User: The target is a carrier domain-containing protein from Actinomycetes.

Target sequence: MITVVSDEVVRTTTLDIIVDELELDIEPADVDVDADLIDVYGADSLGLIQVLARVNKQLSIRVPREQVVDLRTVTLLVQRIIEIRDGKGADQ

Starting nanobody, numbered sequentially along the chain: QVQLQESGGGLVQAGGSLRLSCAASGNTSSINYMGWYRQAPGKEREFVAGIIGDGTFYADSVKGRFTISRDNAKNTVYLQMNSLKPEDTAVYYCAAQDFVTDLPYWGQGTQVTVSS

Folding the sequences together gives this model.
């Protein structure tokens, strides 16, 4: 049986990408997932776009990059990634 | 390749306004993100504003004072800077990203100096 990428894998992979790409000086487990990444963690819009590019490369889940304007927290990013995974159907 | 050319920098009194421009040339068909960064002496480069399509981003320090806009026909992004403060003094850099190659591009920078 082929399984889709689990919610937990989406969450942990996205957190790891965020910490690495935005060069945060904290462990992924210490990130406040509801904090605004630009205002609280000093992310920039280019960095957030690059996070989405890496999610696509690692998980094959493409979030339209224009949507990043509204996806300024880890929680919102993970939720949108899961929604897109579910809206494209399951790969067999 | 893509080249970015900033213009519009200069010296301005506090409270004044300045408009920066950044023109993109070359193979620009996949340039979907454009934005502005700045670097003051002795500090790291920091994000100022960015634009994708109709969506805009601003750093908290410039919200309500700066406006980013884009003229897609001219492949040009603008930064309208109002109510300028001495702490806005920096070299302002244009940035762009190609969404097909994921390559970022940077301009050479334009100096903005705000005197009190």
């Amino acid at each position: 049986m082929i399984t889709v990428v689990s919610d937990e894998v989406v969450r942990t992979t996205t957190l790891d990408i965020i910490v690495d790409e935005l060069e945060l000086d904290i462990e992924p487990a210490d990130v406040d997932v509801d904090a605004d990444l630009i205002d609280v963690y000093g992310a920039d819009s280019l960095g957030l776009i690059q996070v989405l590019a890496r999610v696509n490369k690692q998980l094959s889940i493409r979030v339209p990059r224009e949507q990043v304007v509204d996806l300024r927290t880890v929680t919102l990013l993970v939720q949108r990634i899961i929604e897109i995974r579910d809206g494209k159907g399951a790969d067999q | 390749q893509v080249q970015l050319q900033e213009s519009g920098g200069g010296l301005v009194q506090a409270g004044g306004s300045l408009r920066l421009s950044c023109a993109a040339s070359g193979n620009t068909s996949s340039i979907n993100y454009m934005g502005w960064y700045r670097q003051a002496p002795g500090k790291e480069r920091e994000f100022v504003a960015g634009i994708i399509g109709d969506g805009t981003f601003y750093a908290d320090s410039v919200k309500g004072r700066f406006t980013i806009s884009r003229d897609n026909a001219k492949n040009t992004v603008y930064l309208q800077m109002n109510s300028l403060k001495p702490e806005d003094t920096a070299v302002y850099y244009c940035a762009a990203q190609d969404f097909v190659t994921d390559l970022p591009y940077w301009g050479q920078g334009t100096q903005v100096t705000v005197s009190s």

Expert: All structures and binding effects here come from computation rather than measurement.

User: Does binding survive P to W at position 104 of the nanobody?

Expert: No, it is predicted to weaken. P104, in CDR3, only grazes the target's L46, and with tryptophan there is no dependable model of the complex. The large ring may be hard to accommodate. The starting sequence remains the working design.

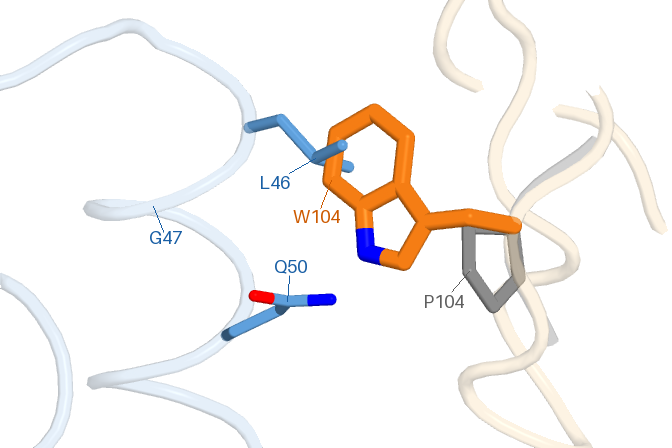
P to W at position 104, overlaid on the earlier pose, with the old side chain gray, the new one orange and target L46, G47 and Q50 blue. Dashes in these pictures mark polar contacts in a single prediction; some don't hold up in repeat predictions, and the text doesn't count them.

User: Does Y to V at position 33 compromise recognition of the target?

Expert: Yes, predicted recognition suffers. Y33, in CDR1, hydrogen-bonds to target S45 and rests against S45, L46 and I49. The mutant cannot be placed reliably, perhaps because valine has neither the ring's reach nor a side-chain group for hydrogen bonding.

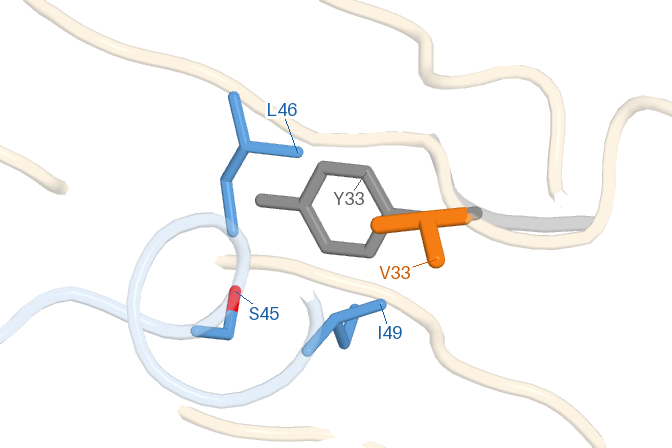
Y to V at position 33, overlaid on the earlier pose beside target S45, L46 and I49.

User: How would a mutant fare with Y to G at position 33, G to T at position 50 and D to N at position 102?

Expert: Likely worse than the working design, with its binding orientation unresolved. Glycine removes the Y33 ring, threonine adds bulk where CDR2 skims target S45, and asparagine removes the charge that pairs CDR3's D102 with target K57 and R65. Any of these could contribute.

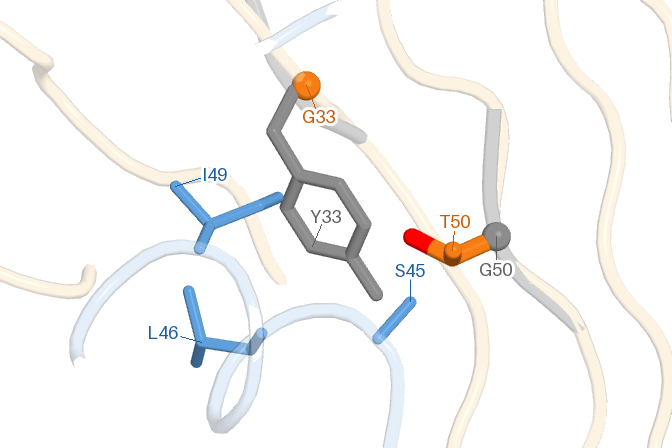
Y to G at position 33 and G to T at position 50, overlaid on the earlier pose near target S45, L46 and I49.

User: Characterise the effect of Q to M at position 97.

Expert: Favourable: predicted binding improves. Q97, in CDR3, lies against target L46, while methionine reaches I49 as well. A flexible nonpolar chain probably suits these hydrophobic helix residues better than an amide does. Elsewhere, binder I52 gains contact with target V69, while binder D60 leaves target D39 and binder F99 loses its backbone hydrogen bond to target R65. This becomes the working design.

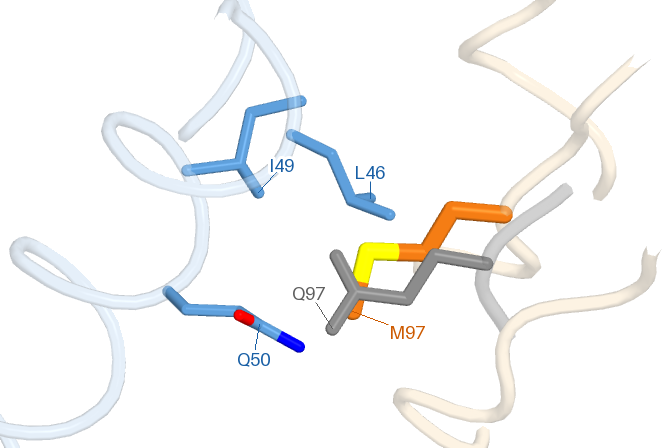
Q to M at position 97, with target L46, I49 and Q50.

User: What would you expect from I to F at position 52, G to A at position 55 and Y to R at position 58?

Expert: Much weaker predicted binding. In CDR2, I52 nestles against target I49, E66 and V69, while G55 brushes target V69 and Y58 brushes target I38 and D39. No trustworthy arrangement emerges for the mutant. Crowding near V69 is plausible, but the substitutions cannot be judged separately.

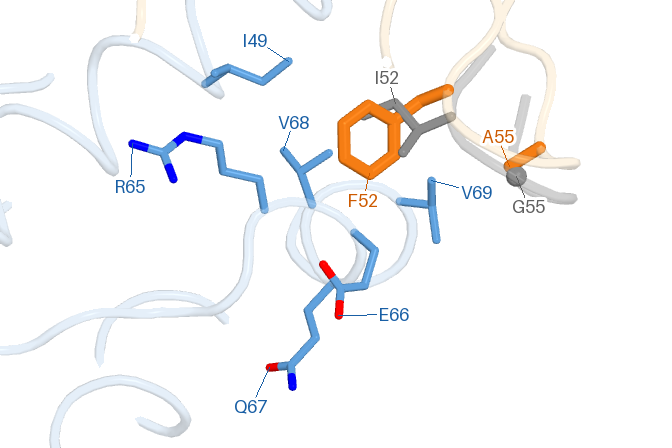
I to F at position 52 and G to A at position 55, with target I49 and R65 through V69.

User: Could you check whether F to N at position 57 gives the target a stronger partner?

Expert: A weaker one is predicted. F57, in CDR2, covers target I38, S45, V68 and V69. Small, polar asparagine probably matches this largely hydrophobic patch poorly, though the mutant's placement is too uncertain to assign contacts.

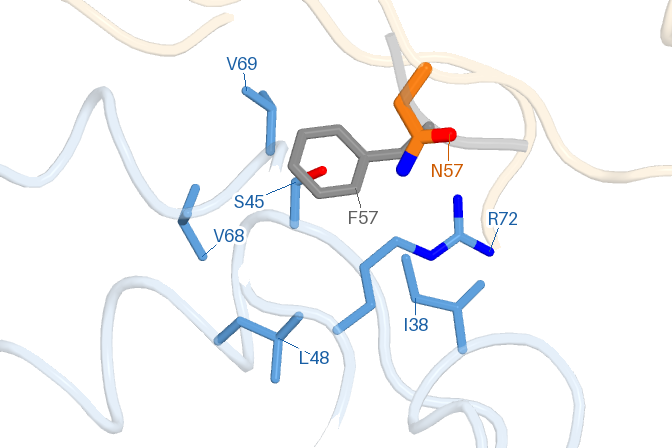
F to N at position 57, with target I38, S45, V68 and V69.

User: Does binding survive Y to N at position 33 together with I to H at position 52?

Expert: No, it is predicted to weaken sharply, leaving no convincing bound model. Binder Y33 and I52 both lean on target I49, so more polar replacements may undermine that shared hydrophobic contact.

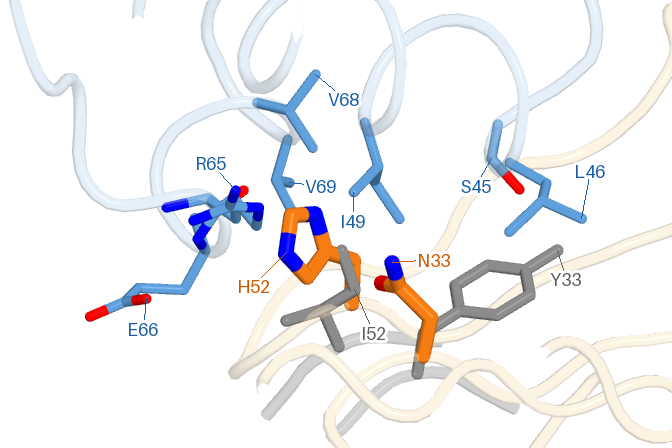
Y to N at position 33 and I to H at position 52, overlaid on the earlier pose near target S45, L46, I49, E66 and V69.

User: Do N to G at position 32 and Y to W at position 33 compromise recognition?

Expert: No, predicted recognition improves. Position 32 has no persistent target contact before or after. W33 keeps the hydrogen bond to target S45 and the packing against L46 and I49, although it and binder F47 stop packing against S45. Binder F99 gains a backbone hydrogen bond to target R62. Tryptophan's broader ring may fit better, but glycine could also help by reshaping CDR1. Both substitutions join the working design.

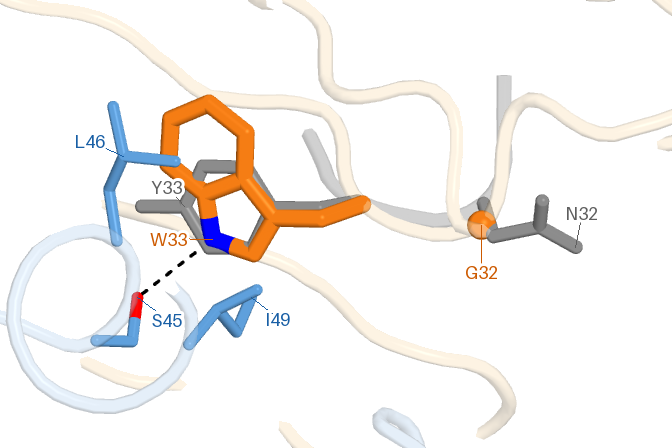
N to G at position 32 and Y to W at position 33, with target S45, L46 and I49.

User: How would F to N at position 57 fare in this new background?

Expert: Likely worse than the working design. Where F57 sits against target I38, S45 and V69, asparagine only skims I38 and S45, again suggesting a need for nonpolar surface. The salt bridge from framework K63 to target D39 also disappears.

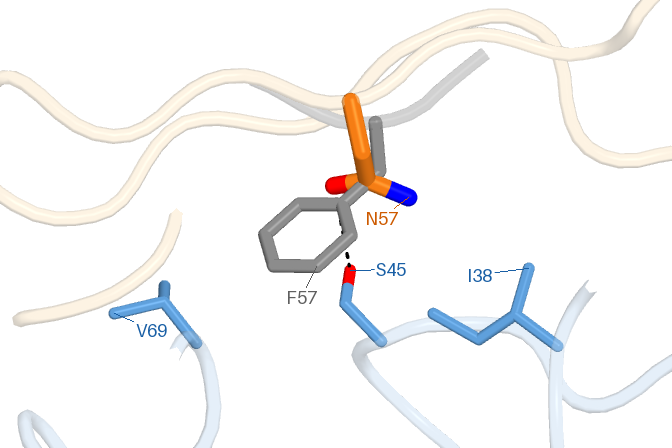
F to N at position 57, with target I38, S45 and V69.

User: Characterise G to L at position 50 combined with F to D at position 99.

Expert: Strongly unfavourable: predicted binding suffers greatly, and the mutant finds no clear orientation. F99, in CDR3, presses against target I49, R65 and E66, so aspartate may both lose packing and repel E66. Leucine might also crowd target S45, which binder G50 just reaches.

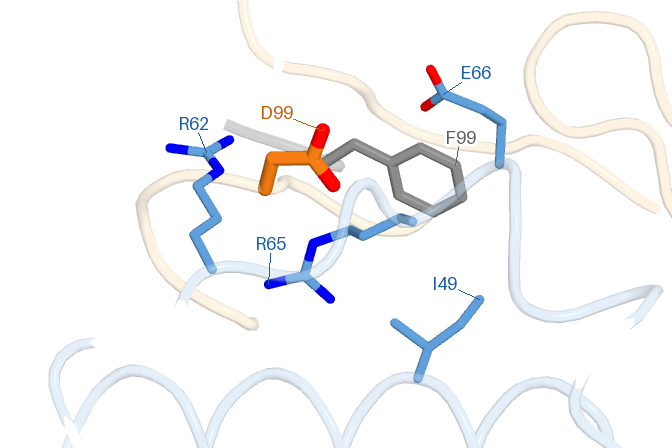
F to D at position 99, with target I49, R62, R65 and E66.

User: What would you expect F to G at position 99 to do alone?

Expert: It is expected to weaken binding. Glycine keeps only a glancing contact with target R65, losing the packing and the backbone hydrogen bond to R62. Binder I52 shifts from target V69 to R65, and binder K63 loses its bridge to target D39. The phenyl ring appears to anchor this part of CDR3.

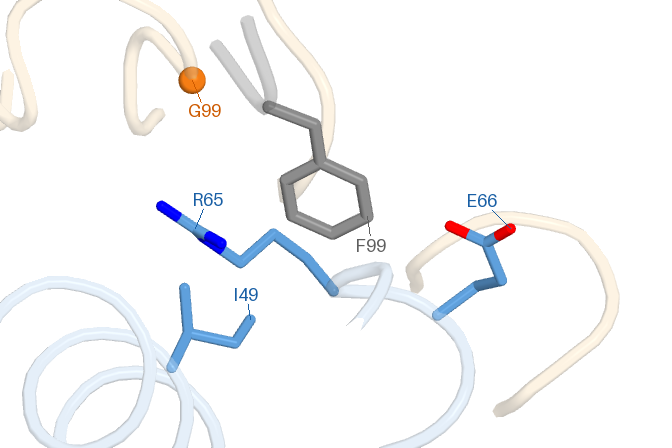
F to G at position 99, with target I49, R65 and E66.

User: Does F to L at position 57 give the target a stronger partner?

Expert: No, a far weaker one is predicted. Leucine still meets target I38, S45 and V69 and adds R72, so its own contacts do not explain the drop. Surrounding shifts may matter: binder Y37 loses target L46, binder I52 trades target V69 for R65, and binder K63 loses target D39 and sits near the target's like-charged R72.

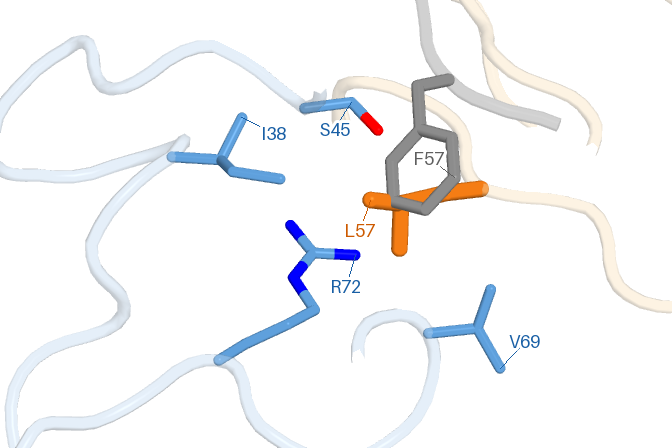
F to L at position 57, with target I38, S45, V69 and R72.

User: Does binding survive M to G at position 97 plus D to S at position 102?

Expert: No, predicted binding falls steeply, and the complex cannot be modelled with confidence. Glycine removes the side chain covering target L46 and I49. Serine cannot reproduce the salt bridge to target R65 made by D102, which also rests on target A53. Either loss could matter.

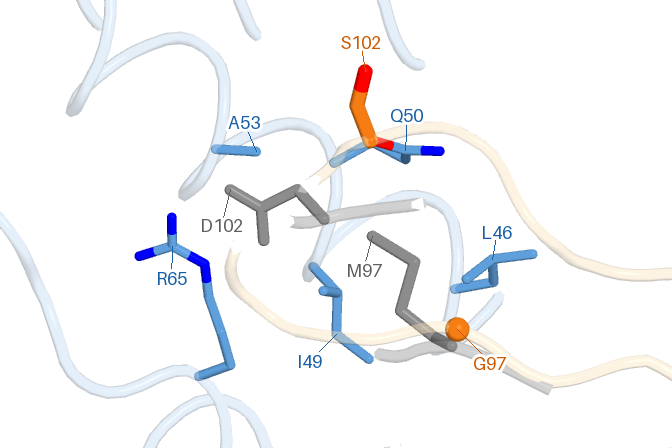
M to G at position 97 and D to S at position 102, overlaid on the earlier pose near target L46, I49, A53 and R65.

User: Do W to Y at position 33 and M to F at position 97 compromise recognition?

Expert: No, predicted recognition is essentially unaffected. Tyrosine retains the hydrogen bond to target S45 and adds packing there. Both new residues still cover target L46 and I49, with phenylalanine extending to Q50. The pairs seem to do similar jobs, though opposing effects could cancel. The working design keeps W33 and M97.

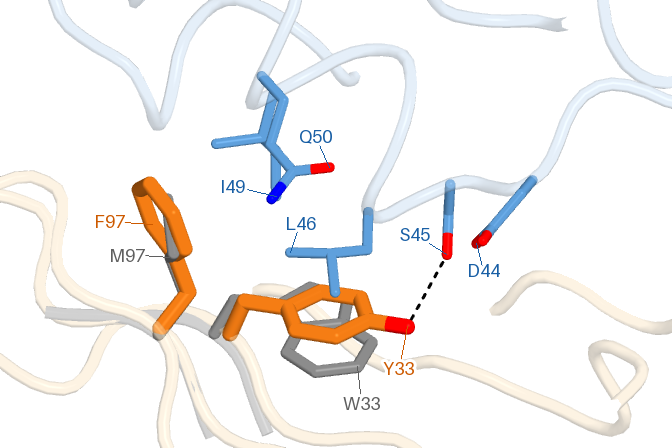
W to Y at position 33 and M to F at position 97, with target S45, L46, I49 and Q50.

User: How would the binder fare with V to E at position 100, L to E at position 103 and P to V at position 104?

Expert: Likely better than the working design. V104 settles against target L46, whereas P104 has no lasting contact in this background. Position 100 still only grazes target R62, position 103 still lacks a stable contact, and the bridge from binder K63 to target D39 is lost. The added packing may help, as may negative charge near the target's arginines, but neither is isolated. All three CDR3 substitutions are carried forward.

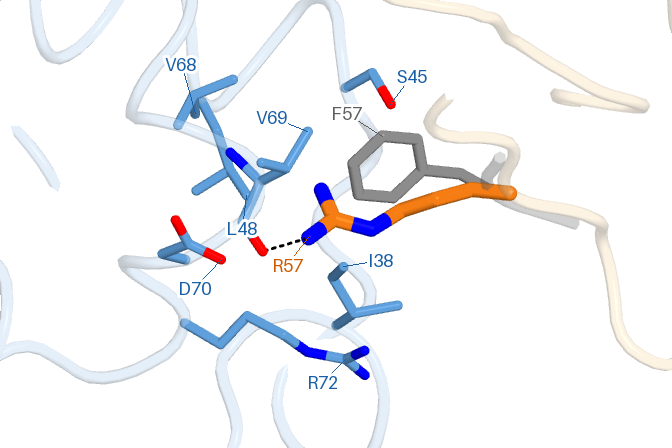

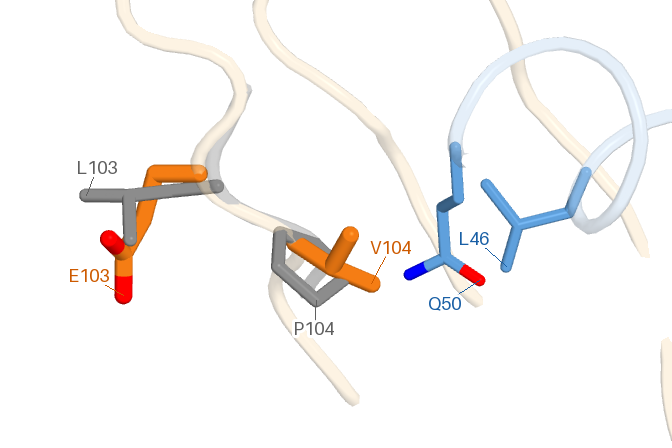

P to V at position 104 and L to E at position 103, with target L46 and Q50.

User: Characterise the effect of G to A at position 50.

Expert: Neutral: predicted binding is about the same. Alanine, like glycine, only brushes target S45, while binder I52 loses contact with target I49. A methyl group seems tolerated without benefit, and G50 stays.

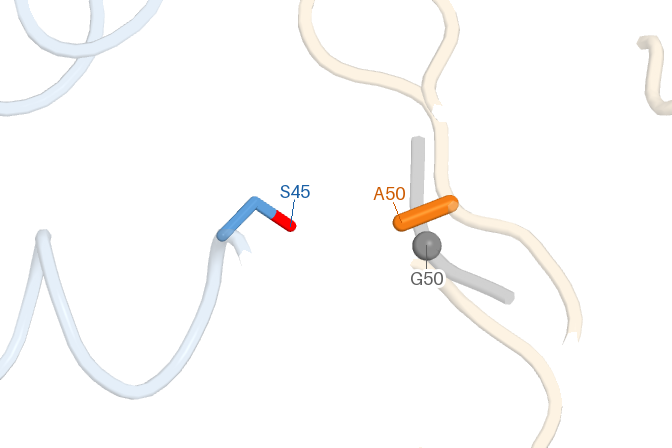
G to A at position 50, with target S45.

User: Do I to N at position 52 and D to E at position 102 give the target a stronger partner?

Expert: No, a much weaker one is predicted. N52 exchanges packing against target I49, E66 and V69 for a hydrogen bond to the R65 backbone. E102 keeps the salt bridge to target R65 and adds K57, but leaves A53. Binder F99's backbone hydrogen bond moves from target R62 to R65. The new polar contacts apparently fail to repay the lost packing, though neither substitution is tested alone.

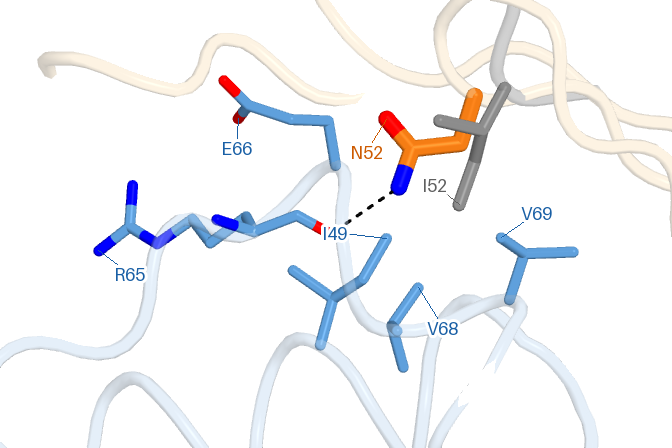
I to N at position 52, with target I49, R65, E66 and V69.

User: Which design is best overall?

Expert: The working design with G32, W33, M97, E100, E103 and V104 is predicted to bind far better than the start, with moderate confidence in its interface.

Final sequence: QVQLQESGGGLVQAGGSLRLSCAASGNTSSIGWMGWYRQAPGKEREFVAGIIGDGTFYADSVKGRFTISRDNAKNTVYLQMNSLKPEDTAVYYCAAMDFETDEVYWGQGTQVTVSS

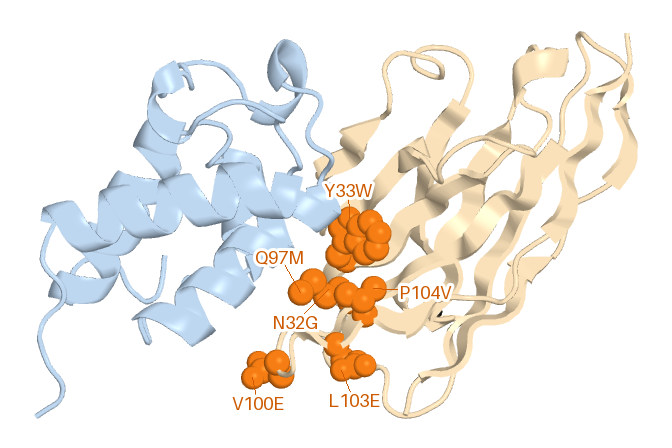
The final complex, with the target pale blue, the binder pale orange and side chains that differ from the start as orange spheres.

User: What does this target want from a binder?

Expert: The predictions favour hydrophobic cover over target L46 and I49. That comes from an aromatic residue at binder position 33 that also hydrogen-bonds to target S45, a sizeable nonpolar residue at 97, and possibly valine at 104. They also favour binder F57 against target I38 and V69, binder I52 against target I49, E66 and V69, and binder F99 against target I49, R65 and E66. An acidic residue at 102 pairs with target R65, while framework Y37 and F47 meet target D44.

They disfavour replacing F57, even with leucine, removing the ring at 33 or 99, and putting tryptophan at 104. Polar residues at 52 and anything larger than alanine at 50 look risky, though that evidence comes only from combined substitutions. Overall, preserving close nonpolar packing appears to matter more than adding salt bridges.